# Nanobody design against a CCR4-Not complex component

The target is the CCR4-Not complex component Not N-terminal domain-containing protein from Bilateria, possibly a single domain of it.

Target sequence: MAASRKLQGEIDRCLKKVTEGVETFEDIWKKVHNATNSNQKEKYEADLKKEIKKLQRLRDQIKSWIASGEIKDKSTLLDNRKLIETVSDNNSLFITLAF

Starting nanobody (VHH), numbered sequentially along the chain: AVQLQASGGGFVQPGGSLRLSCAASGFTDDLELMGWFRQAPGKEREFVSYIDLDDDDTYYEDSVKGRFTISRDNSKNTVYLQMNSLRAEDTATYYCAATENPLGGADAEKYNYWGQGTQVTVSS

Modelled complex:
């Protein structure tokens, strides 16, 4: 069954924010890597944690839509969930390597 | 902590206009959405409008589309609701709300911070 027009609009908004959020994560990650003093690095690391938390909220909503059965074509949702999970895993690896 | 102060309510005749303001103070840097909800006596609180603080996209409940306009100033600390062509059914206490959650802006449960409300009364 096709999603309602209102639900599809919410999905589209969520997926746009995933794309933008991954780009923002990557930009902040570069700033953490290039930081020249500890205060600057600490600021960017805080920004990075905030961005990951936001992406995880988006992933949780996508998981809920996949589980609900209201969405006929789940391929785009699954792709974006995987993208977020990859970013989250890479962030955990980078934090471990940095410390 | 974020504090929200709503103002601008009042008494107006049908077809009139009012402009509500919501000033946010405190630790506002992480806010993602700000919006307006309303509640008439004996009724459940209902969504009116919200604005996405990241990209300035705006969203409206169907019954207010074309009549109400949500906006904010450049500081991102104050949000406005311009209400035109007011009707008796718009009579309610209007609440400003804010959240750090980027999704579910029409869902009151997603909002962490709430103002005290301002009364709008539309009567002939």
């Amino acid at each position: 069954m096709a999603a309602s027009r209102k639900l599809q609009g919410e999905i589209d908004r969520c997926l746009k924010k995933v794309t933008e959020g991954v780009e923002t994560f990557e930009d902040i990650w570069k700033k953490v890597h290039n930081a020249t003093n500890s205060n600057q690095k600490e600021k960017y690391e805080a920004d990075l944690k905030k961005e990951i938390k936001k992406l995880q909220r988006l992933r949780d909503q996508i998981k809920s839509w996949i589980a609900s059965g209201e969405i006929k074509d789940k391929s785009t949702l699954l792709d974006n969930r995987k993208l977020i999970e990859t970013v989250s895993d890479n962030n955990s690896l980078f934090i471990t390597l940095a410390f | 902590a974020v504090q929200l102060q709503a103002s601008g309510g009042g008494f107006v005749q049908p077809g009139g206009s009012l402009r509500l303001s919501c000033a946010a103070s405190g630790f506002t840097d992480d806010l993602e959405l700000m919006g307006w909800f309303r509640q008439a006596p004996g009724k459940e609180r209902e969504f009116v409008s919200y604005i996405d603080l990241d990209d300035d996209d705006t969203y409206y409940e169907d019954s207010v589309k074309g009549r109400f306009t949500i906006s904010r100033d450049n500081s991102k600390n104050t949000v406005y609701l311009q209400m035109n062509s007011l009707r008796a059914e718009d009579t309610a206490t209007y609440y400003c709300a804010a959240t750090e959650n980027p999704l579910g802006g029409a869902d009151a449960e997603k909002y962490n911070y709430w103002g005290q409300g301002t009364q709008v009364t539309v009567s002939s």

All structures and binding effects here come from computational predictions of the complex, not from measurements.

## CDR3 and the target surface around Gln61

Glu100Asp + Gly104Phe is predicted to strengthen binding over the starting nanobody. Gly104 has no consistent partner, whereas Phe104 lies against the target's Glu10, Gln61 and Trp65 and forms a backbone hydrogen bond to Glu10. Asp100 keeps the backbone hydrogen bond to target Arg57 and adds a salt bridge to it. Both aromatic packing and charge pairing plausibly contribute, and this design becomes the template, the best so far and the base for further substitutions.

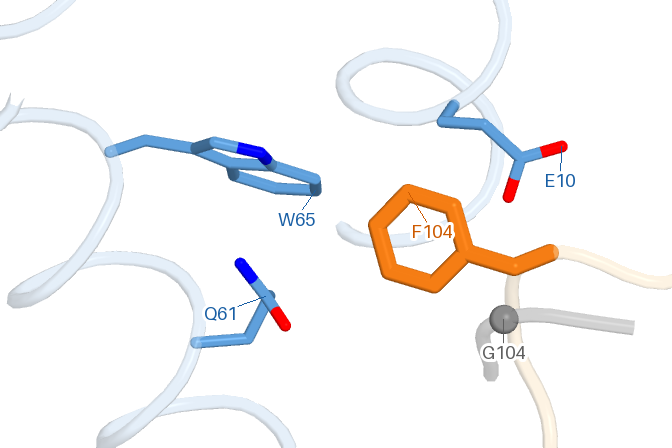
Gly104Phe, with the old residue in gray, the new side chain in orange and target Glu10, Gln61 and Trp65 in blue. Each close-up shows one of several predicted models, with close polar atoms joined by dashes; the description keeps to bonds found in a majority of the models.

With Leu103Tyr + Asp107Pro, predicted affinity falls sharply. In the template, Leu103 nestles against target Cys14, Leu58 and Gln61, and Asp107 pairs with target Lys6. The variant cannot be placed reliably on the target. Tyrosine may be too large for the site, while proline removes a charge and restricts the loop.

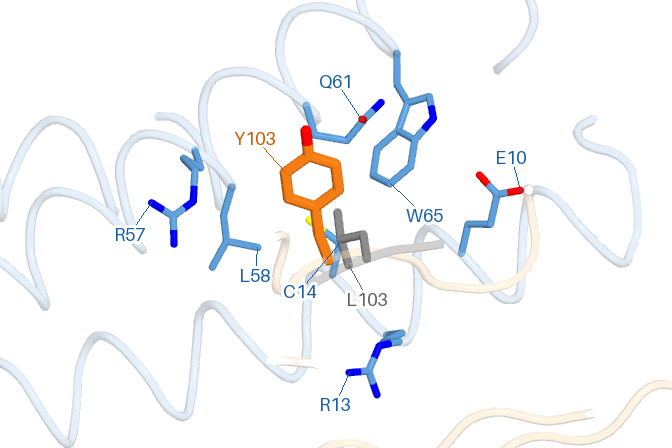
Leu103Tyr with target Glu10, Arg13, Cys14, Arg57, Leu58, Gln61 and Trp65.

Asp29Ile + Leu103Phe is expected to reduce affinity. Ile29 loses the backbone hydrogen bond that Asp29 makes to target Lys50. The nanobody shifts, and Phe103 leaves target Cys14 and Gln61 for Lys17, Glu20, Gly21, Thr24, Lys54 and Leu55, keeping Leu58. Binder Glu32 and Asp55 lose their salt bridges, so the ring may find room only at the expense of other contacts.

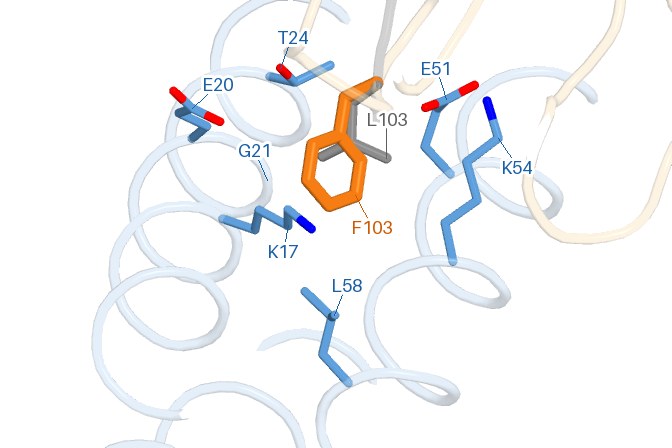
Leu103Phe, with the old binder overlaid on the new pose, beside target Lys17, Glu20, Gly21, Thr24, Glu51, Lys54 and Leu58.

## CDR2 and target Lys17

The modelled interaction gets weaker with Asp55Gly. Asp55 forms a salt bridge with target Lys17 while sitting near the like-charged target Glu20, and glycine engages neither. Binder Asp52 and Asp54 also lose bridges to target Arg13 and Lys54, respectively, although binder Asp30 gains one to Lys54. Removing the repulsion apparently does not pay for lost pairing and a possibly looser loop.

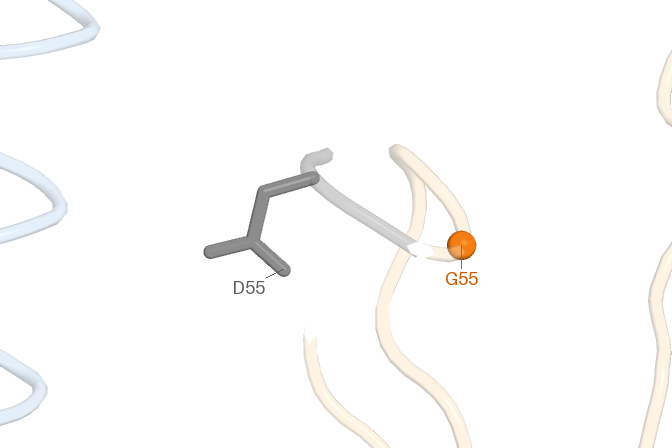
Asp55Gly, with the old binder overlaid on the new pose and no target residue near enough to draw.

Asp54Ser + Phe104Ala is expected to hurt binding. Ser54 offers a hydrogen bond to target Lys17 in place of salt bridges to Lys17 and Lys54. Ala104 gives up the ring's contacts with target Glu10, Gln61 and Trp65. Either loss could account for the result, and the template stays as it is.

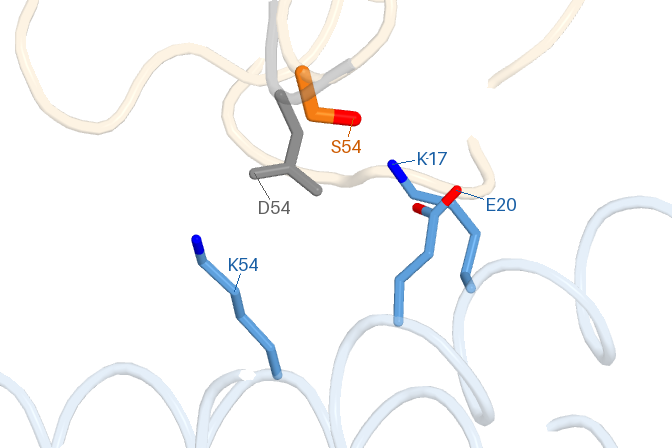
Asp54Ser beside target Lys17, Glu20 and Lys54.

## CDR1 and target Asp47 and Lys50

Predicted affinity rises with Asp29Tyr. Tyrosine retains the backbone hydrogen bond to target Lys50, now also rests against that residue, and hydrogen-bonds to target Asp47. The likely advantage is a ring that suits lysine's long hydrocarbon stem, joined to a hydroxyl that can donate to a carboxylate. Tyr29 enters the template.

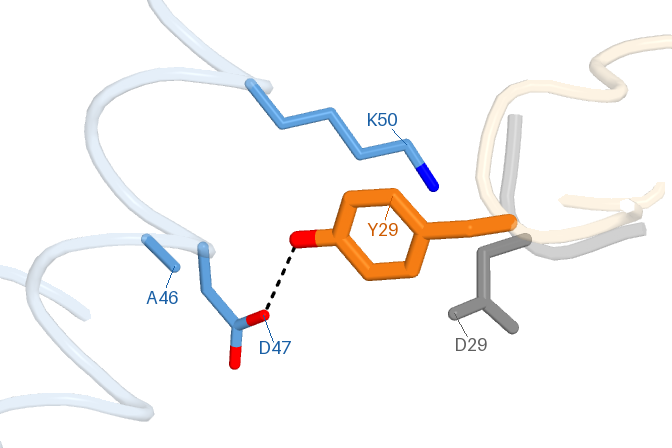
Asp29Tyr beside target Ala46, Asp47 and Lys50.

Tyr29Asn + Asp52Glu is predicted to weaken binding. Asn29 preserves only the backbone bond to target Lys50, while Glu52 bridges to target Arg13 and Lys17 just as Asp52 does. The visible loss is at binder position 29, though a cost from the longer acid cannot be excluded.

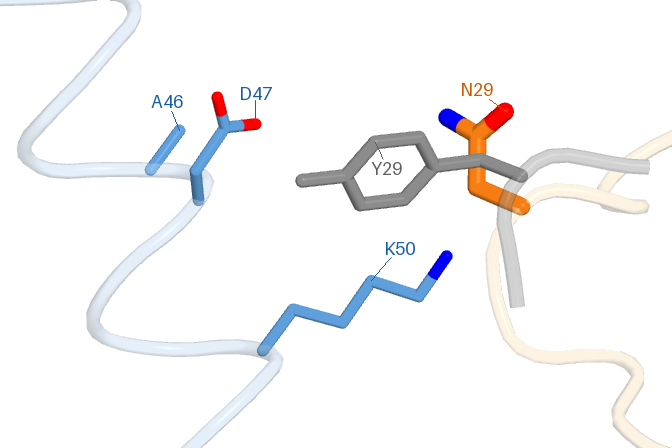
Tyr29Asn with target Ala46, Asp47 and Lys50.

Tyr29Asp + Asp54Ser also lowers predicted affinity. Asp29 only grazes target Lys50 and has no bond to Asp47. Ser54 again trades salt bridges for a hydrogen bond to target Lys17, and binder Asp55 loses its bridge to that lysine. Undoing the favorable tyrosine probably explains part of the decline, leaving serine's share unknown.

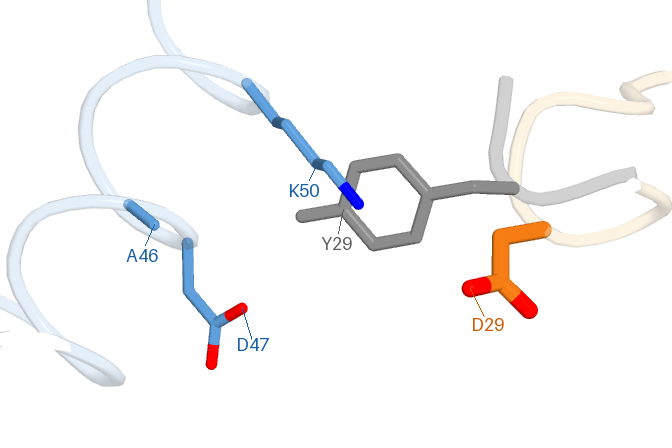
Tyr29Asp next to target Ala46, Asp47 and Lys50.

## The loops around target Arg57 and Arg13

Pro102Phe makes the modelled interaction weaker. The backbone hydrogen bond to target Arg13 survives, and packing spreads from target Lys54 to include Lys17, Arg57 and Leu58. However, binder Leu103 loses target Leu58 while gaining Arg13, and binder Phe104 loses target Gln61. The larger residue seems to displace its neighbors, and proline's rigidity may matter too.

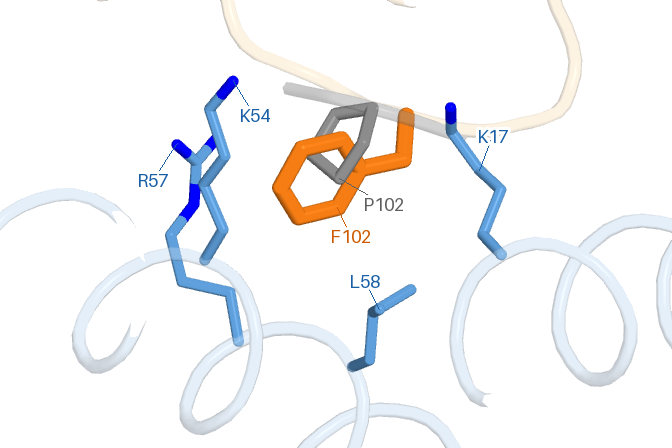
Pro102Phe among target Lys17, Lys54, Arg57 and Leu58.

Asn101Asp leaves predicted affinity essentially unchanged. Both residues make only marginal contact with target Arg57, and the added charge forms no salt bridge. The template keeps Asn101.

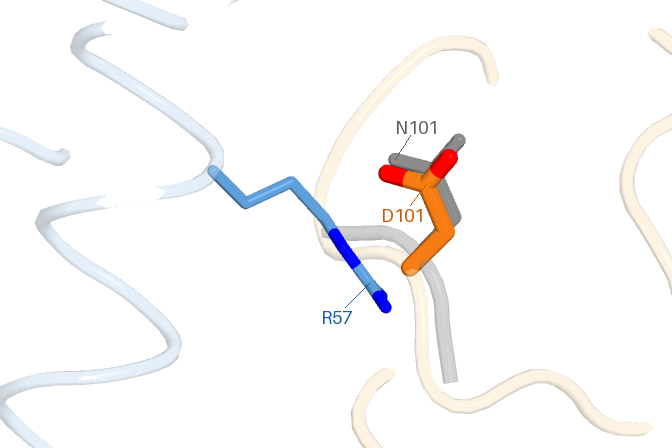
Asn101Asp near target Arg57.

Asp100Trp + Phe104Arg is expected to reduce affinity greatly. The substitutions remove the acid that pairs with target Arg57 and the ring that covers target Glu10, Gln61 and Trp65. No dependable binding arrangement emerges, so nothing shows that Arg104 can make use of the nearby glutamate.

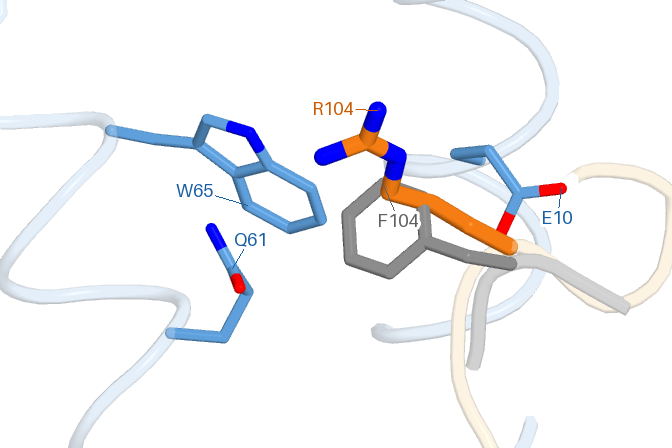
Phe104Arg, with the variant overlaid on the earlier design's pose, beside target Glu10, Gln61 and Trp65.

The modelled interaction gets much weaker with Asp30Asn + Tyr50Ile. In the template, Asp30 hardly reaches target Lys50, but binder Tyr50 both leans on target Arg13 and hydrogen-bonds to it. Isoleucine lacks the ring and the hydroxyl, which is a plausible cause. The variant's placement is too uncertain to confirm this, and Asn30 may contribute.

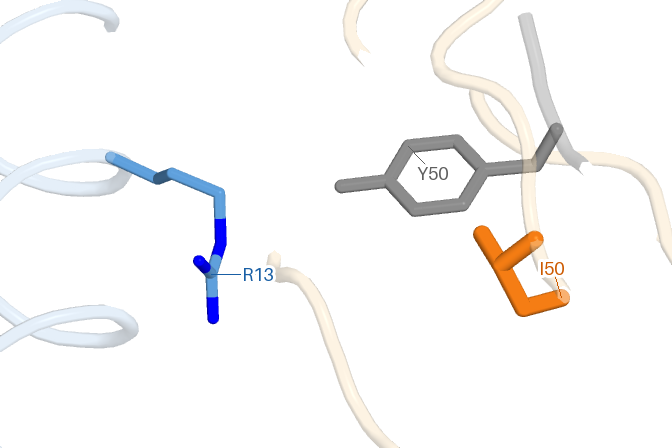
Tyr50Ile beside target Arg13.

## CDR2 and target Glu20 and Thr24

Asp55Arg + Asn101Asp is expected to enhance affinity. Position 55 gives up its bridge to target Lys17 but no longer holds an acid near target Glu20. Arginine instead lies along Glu20 and hydrogen-bonds to its backbone and to target Thr24. Asp101 still only skims target Arg57 and makes little difference alone, so Arg55 probably supplies the gain. Both substitutions join the template.

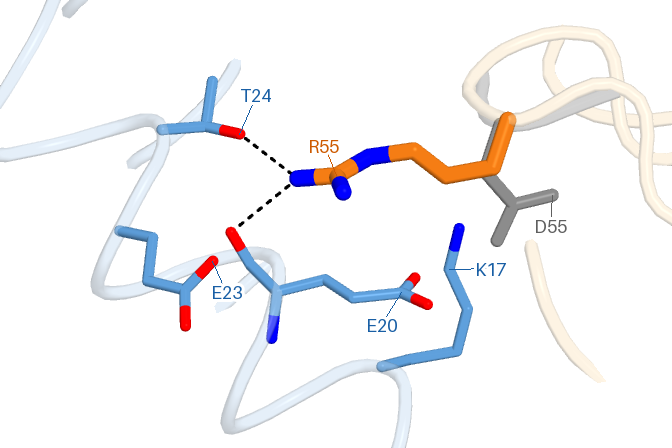
Asp55Arg with target Lys17, Glu20, Glu23 and Thr24.

## CDR1 and the charged contacts across the interface

Predicted affinity drops steeply with Tyr29Trp + Asp100Trp. Trp29 keeps the contacts with target Lys50 but loses tyrosine's hydrogen bonds to target Asp47 and the backbone of Ala46 and Asp47. Trp100 scarcely meets target Arg57, forfeiting the salt bridge and backbone bond. A new bridge from binder Arg55 to target Glu20 evidently cannot compensate.

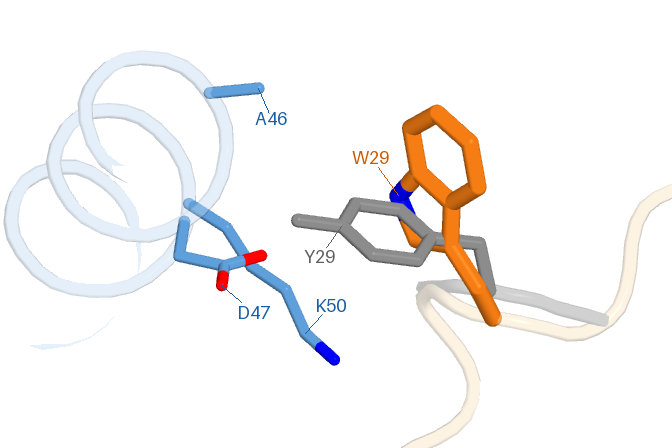
Tyr29Trp beside target Ala46, Asp47 and Lys50.

Tyr29Asn + Arg55His is predicted to weaken binding considerably. Asn29 again holds only the backbone bond to target Lys50. His55 touches and hydrogen-bonds to target Glu20 but has no bond to Thr24, and binder Pro102 loses its packing against target Lys54. Shorter side chains seem to cost contacts at both sites, though their effects cannot be separated.

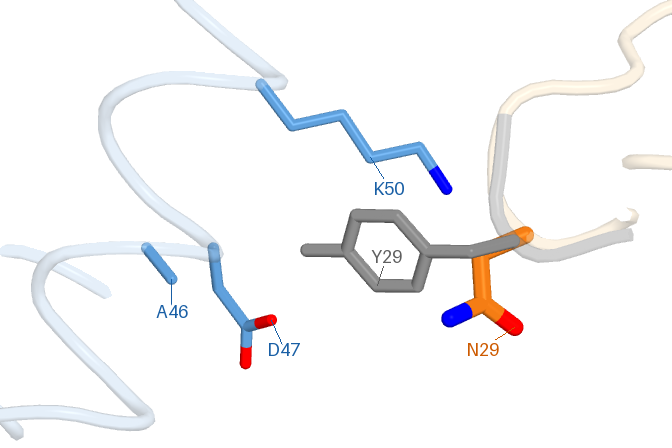
Tyr29Asn next to target Ala46, Asp47 and Lys50.

On its own, Asp30Thr is expected to hurt binding. Old and new residues both merely brush target Lys50, so their own contacts do not explain this. Neighboring Tyr29, however, loses its hydrogen bonds to target Ala46 and Asp47, suggesting that binder position 30 helps orient the tyrosine.

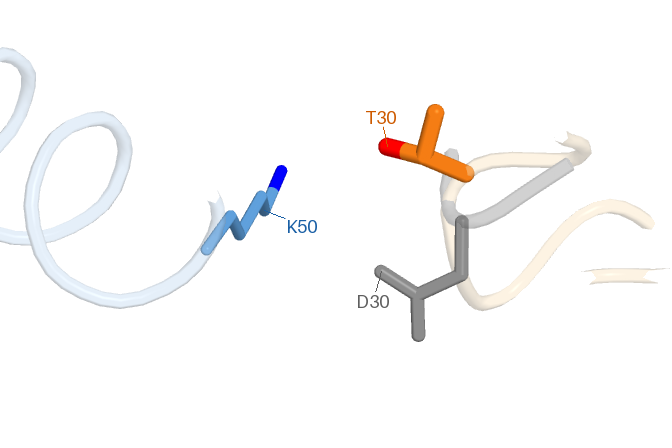
Asp30Thr near target Lys50.

With Leu31Glu + Asp54Trp, the modelled interaction becomes far weaker. Leu31 has no lasting contact with the target, whereas Asp54 bridges to target Lys17 and Lys54. The variant finds no convincing position on the target. Replacing a well-paired acid with a bulky ring is a likely cause, although Glu31 could also disturb CDR1.

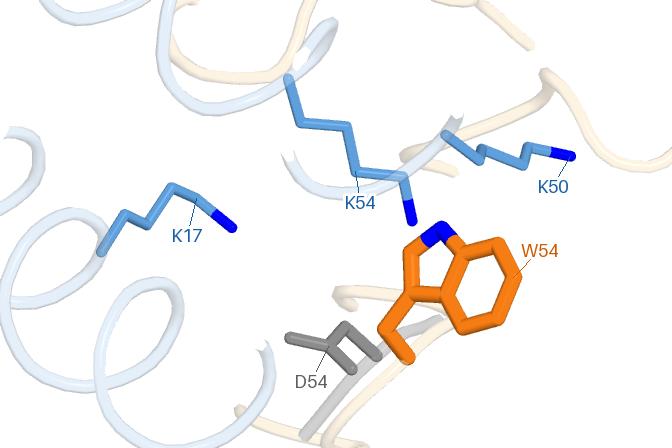
Asp54Trp with target Lys17, Lys50 and Lys54.

## The interface as a whole

The best design carries Asp29Tyr + Asp55Arg + Glu100Asp + Asn101Asp + Gly104Phe. Its predicted binding is much stronger than that of the starting nanobody, and its interface is modelled with moderate confidence.

Final sequence: AVQLQASGGGFVQPGGSLRLSCAASGFTYDLELMGWFRQAPGKEREFVSYIDLDRDDTYYEDSVKGRFTISRDNSKNTVYLQMNSLRAEDTATYYCAATDDPLFGADAEKYNYWGQGTQVTVSS

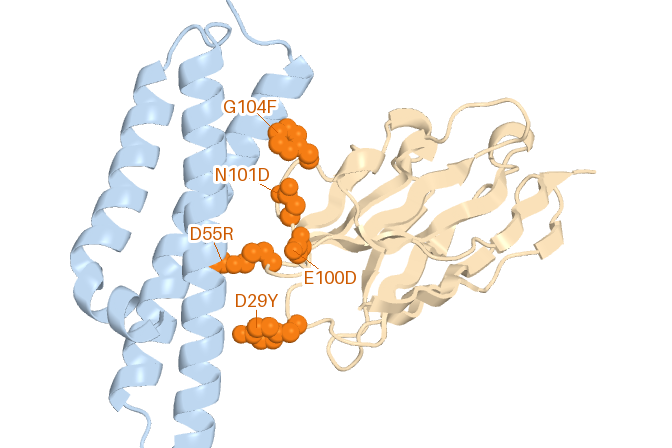
The whole final complex, with the target in pale blue, the binder in pale orange and side chains that differ from the start as orange spheres.

The predictions favor a binder that meets this largely basic, helical surface with well-placed acids. Binder Glu32 pairs with target Lys54, Asp52 with Arg13 and Lys17, Asp54 with Lys17 and Lys54, Asp57 with Lys16, and Asp100 with Arg57. Near target Glu20 and Thr24 the preference changes, and binder position 55 does best with arginine, a long, positive hydrogen-bond donor.

They also favor aromatic residues at particular sites: binder Tyr29 against target Asp47 and Lys50, Phe104 against Glu10, Gln61 and Trp65, and Tyr50 and Tyr59 against Arg13. The evidence is most direct for Tyr29. Phe104 and Tyr50 are varied only alongside other substitutions, and Tyr59, Glu32 and Asp57 are supported by contacts alone.

The modelled binder does best with compact Pro102 and Leu103, and with Asp30 kept beside Tyr29, while position 101 accepts asparagine or aspartate. The predictions argue against aromatic rings at 102 or 103, glycine at 55, and tryptophan in place of the acids at 54 or 100, though the cases at 54, 100 and 103 rest on paired substitutions. A larger side chain is expected to help here when it adds contacts while leaving those of its neighbors intact.